# Designing a minibinder against a helical face of COG5

A surface rich in threonine sets a binder an awkward chemical problem. Each threonine offers a methyl group that favors burial beside a hydroxyl that needs a hydrogen-bond partner. The site considered here, on conserved oligomeric Golgi complex subunit 5 (COG5) from Heligmosomoides polygyrus, mixes such residues with hydrophobic helical side chains and a largely polar loop.

Target sequence: LADYIIQLFLLNATLLRPLTDAIRRQLRADFNSLLDAVDTKLSPSEKYQDRDKLLSVFSIGQEGSTDVHDAQLPAWVYVHILIADSPSSLVSPNASVEWTVEQYVKWCCEHSDLEIISFLSGLMTSYTTSVINRHETQYVPHYPTIMELVKKATAGSTT

Starting minibinder, 87 residues: MYVNENGDFVVPIKESSREDILSFAEGFLKLSNENRIMFVETFLVFVGDVDLSELSVEVIENDDGSVEIIVTDPDTGFRFIIRGVIQ

Folding the sequences together gives this model.
């Protein structure tokens, strides 16, 4: 139950655009309160054990942020927030399939971490192809980081 | 993606017309070497790390009207083909 509640918050929160400083602060405060309630009222989460790492999610993409390469959370958490912190030319995952955020979140809750990252890999391939088709020379600034996360998450799975 | 009889990695790109495939090829040629490597690496997740450094790009229009973008790393001999497919 704790895993599901934390996952649901992360899904909804990391899909919010645009990520202003005020929104990031509010999300950290809300998440902190949620984690307190989970710790007090529920069995500890097996999947989401590092509170400092969880709270640091909403600093990702900002100057001085924690390095995503030593990530202890599922890769889709970081990919979602990096997409949300990117220019609108990189569309949100739900928009890429013409879904509402609610529909996308529901889909994510019904699928594995690997299945979510596979979907995001397809989204990034479509984005890359569109950049090439528009004859643009630059990807969004977070592109190298996003692609590294997707590659590592896929390579780390067993065949 | 597939591997052809010569051992090359082949990725099909579907477009509505030959003109659109050639436009894609023009866009690919406008990318920096670094950004071309990033595109290629997207498809190599299951091959392991490939140490790409400098990519040579050639666009070939075949006799049957098909278009291929041949991407080669001459230092390693790595070959990657983007094959235009009209849907």
């Amino acid at each position: 139950l704790a895993d599901y509640i934390i996952q649901l918050f992360l899904l909804n929160a990391t899909l919010l655009r645009p990520l202003t400083d005020a929104i990031r602060r509010q999300l950290r405060a809300d998440f902190n309160s949620l984690l307190d309630a989970v710790d007090t009222k529920l069995s500890p989460s097996e999947k989401y054990q590092d509170r400092d790492k969880l709270l640091s999610v909403f600093s990702i993409g900002q100057e001085g942020s924690t390095d995503v390469h030593d990530a202890q959370l599922p890769a889709w958490v970081y990919v979602h927030i990096l997409i949300a912190d990117s220019p609108s030319s990189l569309v949100s995952p739900n928009a890429s399939v013409e879904w509402t955020v609610e529909q996308y979140v529901k889909w994510c809750c019904e699928h594995s971490d690997l299945e979510i990252i596979s979907f995001l890999s397809g989204l990034m391939t479509s984005y890359t192809t569109s950049v090439i088709n528009r004859h643009e020379t630059q990807y969004v600034p977070h592109y190298p980081t996003i692609m590294e996360l997707v590659k590592k998450a896929t390579a780390g799975s067993t065949t | 993606m597939y591997v052809n009889e010569n051992g090359d990695f082949v990725v099909p790109i579907k477009e509505s017309s030959r003109e659109d495939i050639l436009s894609f090829a023009e866009g690919f040629l406008k990318l920096s070497n670094e950004n071309r490597i990033m595109f290629v690496e997207t498809f190599l997740v299951f091959v392991g790390d490939v140490d790409l450094s400098e990519l040579s790009v050639e666009v070939i229009e075949n006799d049957d009207g098909s278009v291929e973008i041949i991407v080669t790393d001459p230092d390693t001999g790595f070959r990657f083909i983007i094959r235009g497919v009209i849907q």

All structures and changes in binding described here come from computational prediction, with nothing measured at the bench.

The binder's first helix lies against the target's Thr129, Ile132 and loop residue His135. Its second helix reaches from the target's Tyr139 across Thr125 and Thr128 to Met147 and Lys151. Each design is compared with the parent sequence, the best one so far. Substituted residues always belong to the binder, and the partners named for them belong to the target.

## Phenylalanine 24 to alanine

Phe24, in the first helix, rests against Thr129 and Ile132. Trimming it to alanine is predicted to impair binding severely, and the binder has no reliable placement on the target. In this sequence, the ring probably supplies support that the neighboring residues cannot replace. The parent sequence stays.

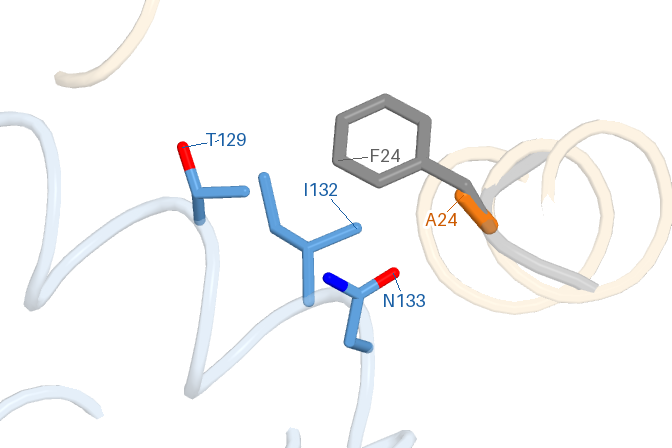
Phenylalanine 24 to alanine, overlaid on the parent's pose near Thr129, Ile132 and Asn133, with the old side chain gray, the new one orange and target residues blue. The close-ups each come from a single predicted structure, whose polar contacts are dashed; the text follows the consensus of the predictions, so the two can differ.

## Serine 23 to asparagine

Ser23, also in the first helix, hydrogen-bonds to His135 through both side chain and backbone. With asparagine here, the modelled interaction gets stronger. Asn23 keeps those bonds, lies against the histidine and reaches the backbone of Asn133, so the longer amide may fit this end of the target helix more fully. This design becomes the parent sequence.

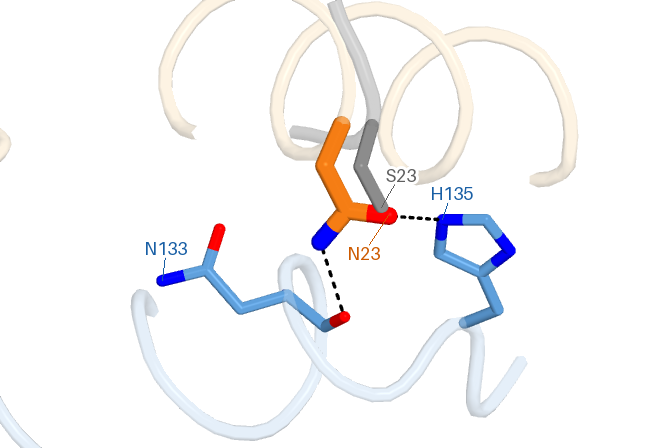
Serine 23 to asparagine, beside Asn133 and His135.

## Phenylalanine 24 to valine

Valine replaces the ring that covers Thr129 and Ile132. The substitution is predicted to be strongly deleterious, leaving the arrangement of the complex uncertain. Hydrophobicity alone seems insufficient in this background, and the parent keeps Phe24.

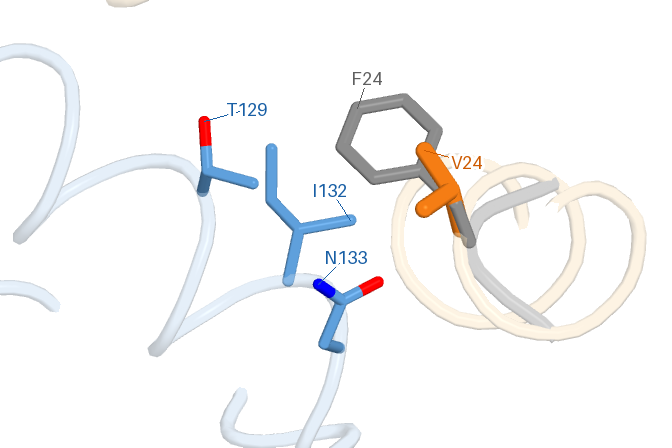
Phenylalanine 24 to valine, overlaid on the parent's pose near Thr129, Ile132 and Asn133.

## Phenylalanine 28 to leucine

Phe28 sits a helical turn beyond Phe24 and also touches Ile132. Leucine is predicted to impair binding and is not kept. It still meets Ile132, and the binder's Phe24 gains contact with Asn133, so no lost partner explains the result. The broader ring may simply fit better.

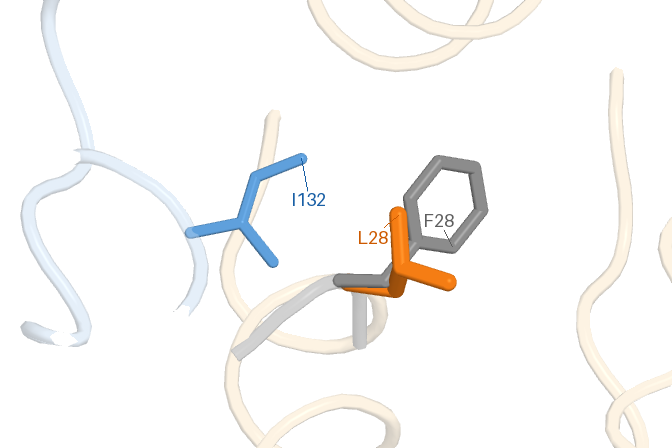
Phenylalanine 28 to leucine, next to Ile132.

## Glutamate 26 to alanine, valine 45 to alanine and phenylalanine 46 to tyrosine

Glu26 lies against His135, while in the second helix Val45 contacts Lys151 and Phe46 contacts Thr158. Together the substitutions are predicted to be neutral, so the parent is unchanged. Ala26 only grazes His135, Ala45 still meets Lys151, and Tyr46 rests on Thr154. These positions appear tolerant, although opposing effects could cancel.

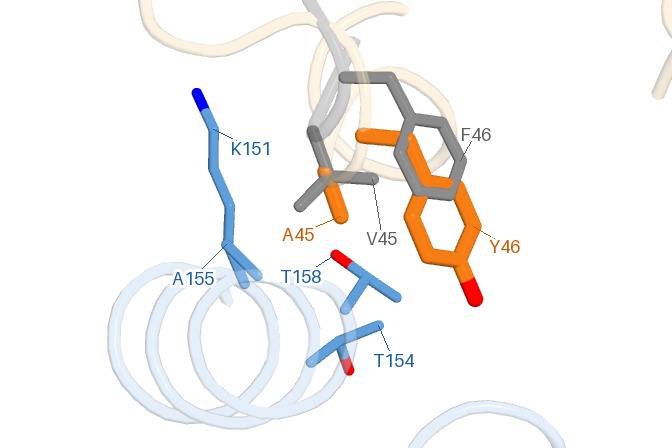
Valine 45 to alanine and phenylalanine 46 to tyrosine, with Lys151, Thr154, Ala155 and Thr158.

## Phenylalanine 39 to methionine

Phe39 projects from the second helix onto Thr128 and Ile132. With methionine, the modelled interaction gets much weaker and no dependable binding geometry emerges. A flexible chain probably cannot reproduce the broad, rigid face of the ring. Phe39 stays.

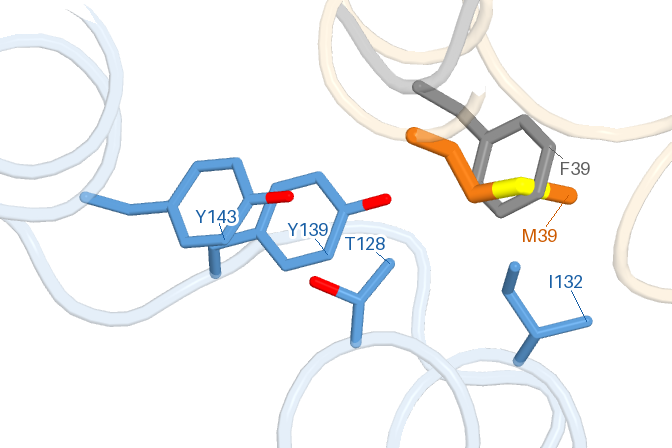
Phenylalanine 39 to methionine, among Thr128, Ile132, Tyr139 and Tyr143.

## Glutamate 41 to proline

Glu41, within the second helix, only brushes Lys151. Proline is predicted to impair binding greatly, and the complex cannot be placed with confidence. Because proline lacks a backbone amide hydrogen, it probably distorts a helix that carries much of the interface. It is not adopted.

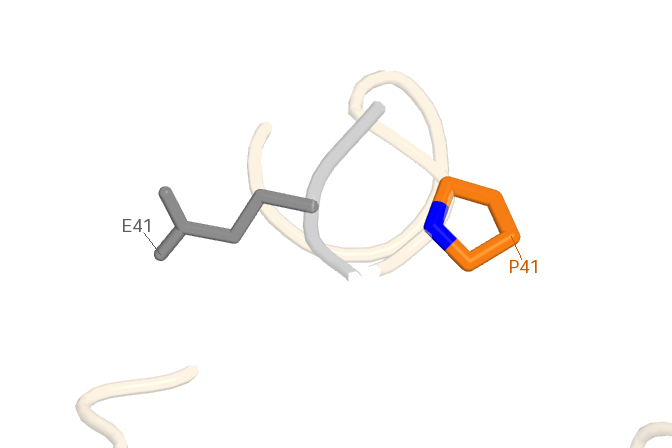
Glutamate 41 to proline, overlaid on the parent's pose, with no target residue near enough to draw.

## Asparagine 23 to histidine

Asn23 bridges His135 and the backbone of Asn133. Histidine in its place is predicted to be deleterious, so asparagine remains. His23 retains the bond to Asn133 and still lies against His135, and the binder's Phe24 picks up Asn133. However, only the backbone of residue 23 now hydrogen-bonds to His135. The side-chain bond, which both serine and asparagine make, may be what matters.

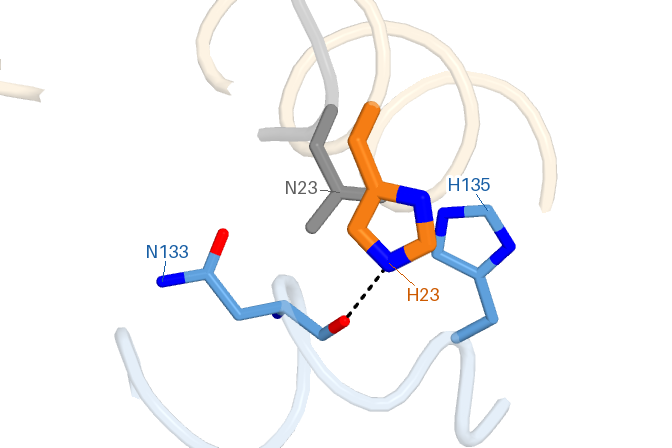
Asparagine 23 to histidine, beside Asn133 and His135.

## Phenylalanine 24 to tyrosine, phenylalanine 28 to leucine and phenylalanine 39 to leucine

All three rings converge on Ile132, with Phe24 also touching Thr129 and Phe39 touching Thr128. The modelled interaction becomes far weaker, with no trustworthy docked structure, and the parent stands. Reshaping the whole cluster probably spoils the fit. Leu28 is already unfavorable alone, but each substitution's share of this larger loss is unknown.

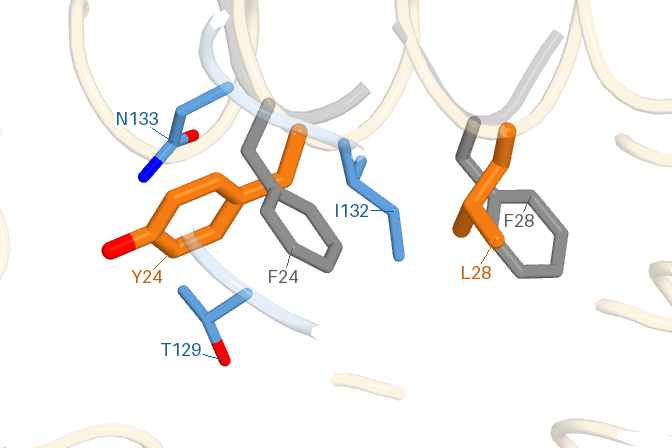
Phenylalanine 24 to tyrosine and phenylalanine 28 to leucine, overlaid on the parent's pose near Thr129, Ile132 and Asn133.

## Phenylalanine 39 to histidine

Histidine takes the place of the ring on Thr128 and Ile132. It is predicted to be highly deleterious, and the binder's position becomes uncertain. This smaller, more polar ring is likely a poor cover for isoleucine, so the parent again keeps Phe39.

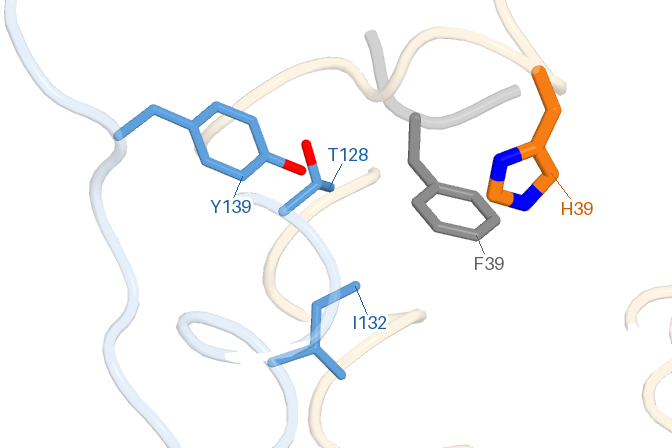
Phenylalanine 39 to histidine, overlaid on the parent's pose near Thr128, Ile132 and Tyr139.

## Glutamate 15 to glutamine, phenylalanine 39 to tyrosine and glutamate 68 to aspartate

Glu15, on the second strand, hydrogen-bonds to Asn133. Phe39 covers Thr128 and Ile132, and Glu68, on the fourth strand, has no lasting target contact. The combination is predicted to improve binding, and all three substitutions enter the parent sequence.

Gln15 and Tyr39 keep their predecessors' partners, and Asp68 remains uninvolved. The contacts therefore do not explain the gain, and no single substitution can be credited. Tyrosine does preserve the six-membered ring that methionine and histidine lack, which may be why it is accommodated.

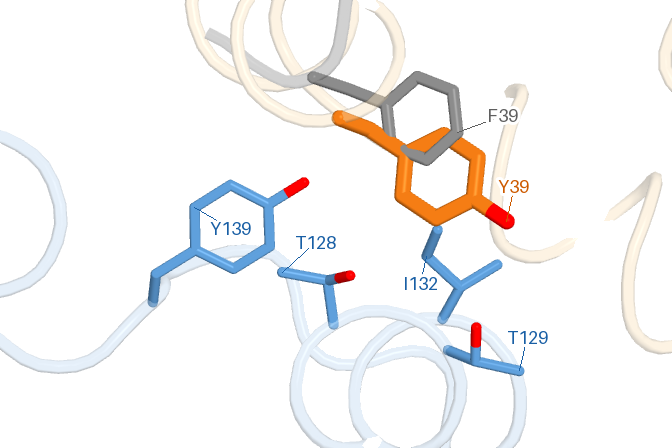
Phenylalanine 39 to tyrosine, with Thr128, Thr129, Ile132 and Tyr139.

## Glutamate 41 to tryptophan

Glu41 still makes only glancing contact with Lys151. Tryptophan is predicted to impair binding, and the parent is retained. The indole scarcely reaches Lys151 either, so it adds bulk without useful burial. Losing a negative charge near the lysine may also count, here as with proline.

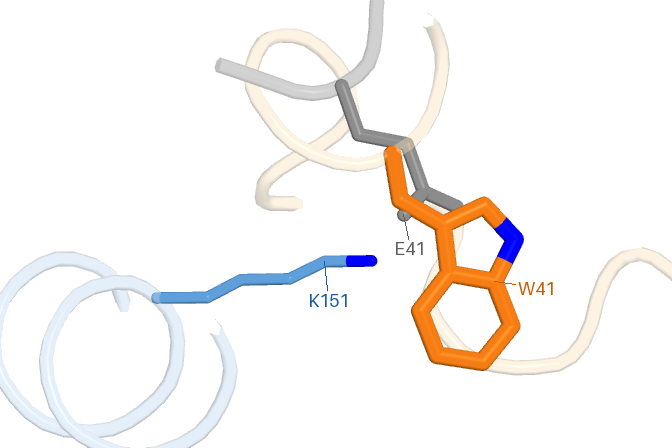
Glutamate 41 to tryptophan, near Lys151.

## Phenylalanine 24 to glutamate

Glutamate is placed where Phe24 meets Thr129 and Ile132. The modelled interaction weakens sharply, and no convincing complex forms. A carboxylate is probably costly to bury beside isoleucine, and it is not carried forward.

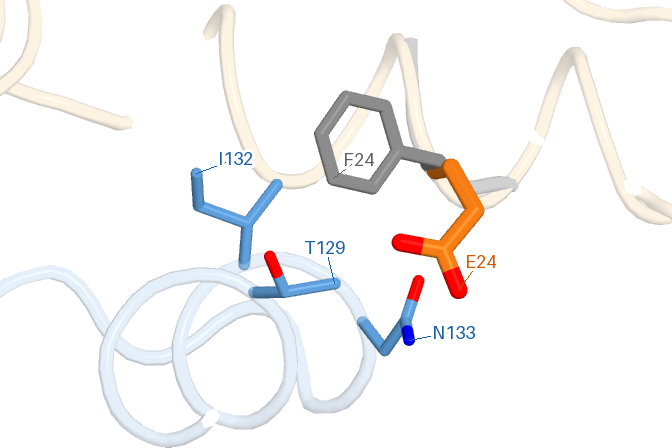
Phenylalanine 24 to glutamate, overlaid on the parent's pose near Thr129, Ile132 and Asn133.

## Phenylalanine 43 to tryptophan

Phe43, in the second helix, leans on Thr125. Tryptophan is predicted to be beneficial and joins the parent sequence. Trp43 keeps the same partner, but the binder's neighboring Thr42 now touches Met124 and Thr125 and hydrogen-bonds to Tyr143, while its Val45 loses side-chain packing against Thr154. The larger ring seems to reseat the helix favorably.

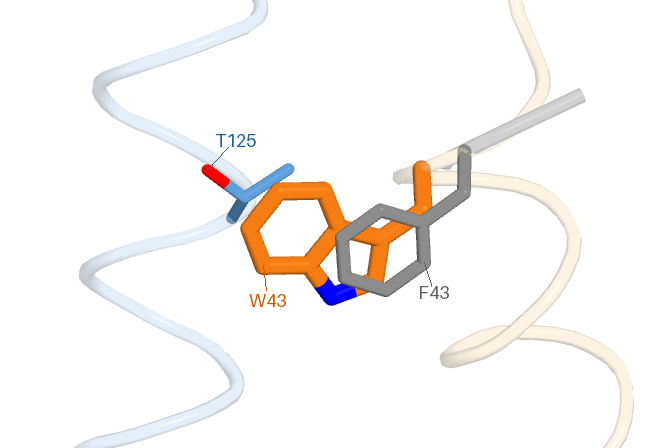
Phenylalanine 43 to tryptophan, against Thr125.

## Phenylalanine 24 to alanine

Phe24 still contacts Thr129 and Ile132, in a parent now carrying Gln15, Asn23, Tyr39, Trp43 and Asp68. This time alanine is predicted to improve binding, and it is kept.

Ala24 touches Ile132 but leaves Thr129, which now hydrogen-bonds to the binder's Tyr39. The binder's Thr42 gains Thr128, and its Val45 loses a backbone hydrogen bond to Thr154. Removing the ring plausibly lets the tyrosine hydroxyl reach Thr129, an option that Phe39 cannot offer. That would explain the reversal from the first design, although the other accumulated substitutions may contribute.

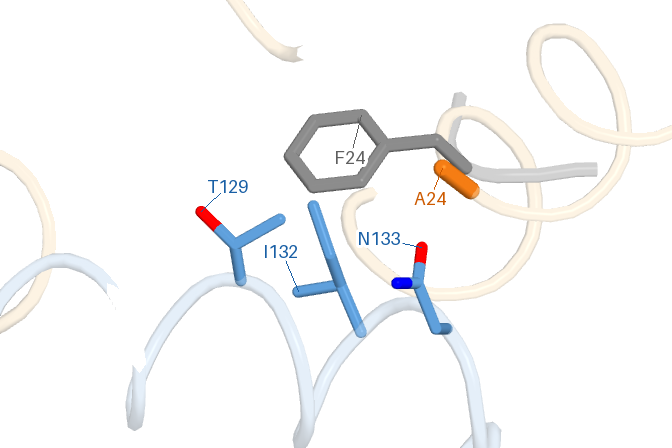
Phenylalanine 24 to alanine, near Thr129, Ile132 and Asn133.

## Asparagine 23 to serine

Asn23 engages His135 and the backbone of Asn133. Restoring serine is predicted to be neutral, so the parent keeps asparagine. Ser23 gives up the Asn133 bond and the packing against His135 but preserves the hydrogen bonds to the histidine. Asparagine's extra contacts seem to matter less once the rest of the interface has changed.

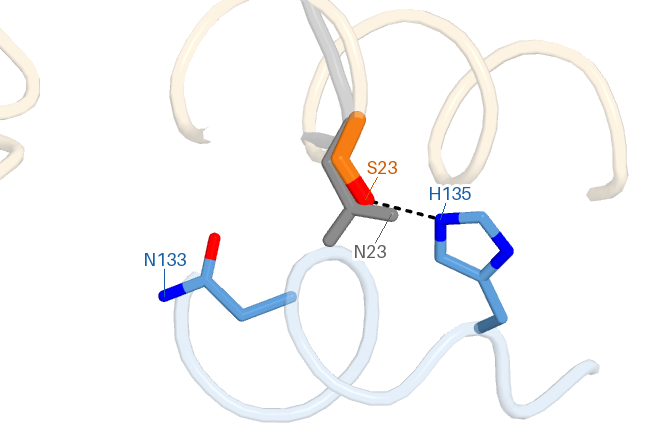
Asparagine 23 to serine, beside Asn133 and His135.

## The resulting design

The best design overall carries Gln15, Asn23, Ala24, Tyr39, Trp43 and Asp68. Its interface is modelled with confidence, and it is predicted to bind far better than the starting minibinder.

Final sequence: MYVNENGDFVVPIKQSSREDILNAAEGFLKLSNENRIMYVETWLVFVGDVDLSELSVEVIENDDGSVDIIVTDPDTGFRFIIRGVIQ

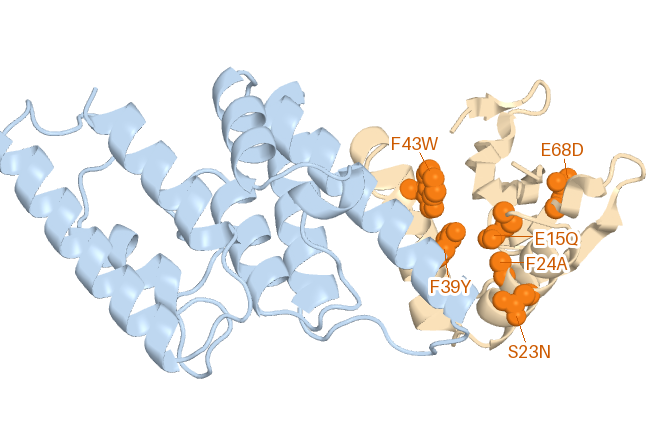
The whole final complex, with the target pale blue, the binder pale orange and the side chains that differ from the start as orange spheres.

## What this target wants from a binder

The predictions favor hydrophobic cover for the target's Ile132, with phenylalanine at binder position 28 and a six-membered aromatic ring at 39. Positions 24 and 39 are best chosen together: alanine at 24 is favored in the background where Tyr39 can hydrogen-bond to Thr129, but strongly disfavored in the starting sequence with Phe39.

Along the second helix, they favor tryptophan at 43 over the target's Thr125, with the binder's Thr42 bonding to Tyr143. Glutamate suits 41, where it forms a salt bridge with Lys151 in the final model. At the target's loop, asparagine or serine at 23 provides a side-chain hydrogen bond to His135. The binder's Lys30, Asn35 and Met38 also hold the loop, though they are never varied.

The predictions argue against histidine at 23, glutamate at 24, leucine at 28, methionine or histidine at 39, and proline or tryptophan at 41. Each preference comes from a particular parent sequence and may shift when its neighbors change.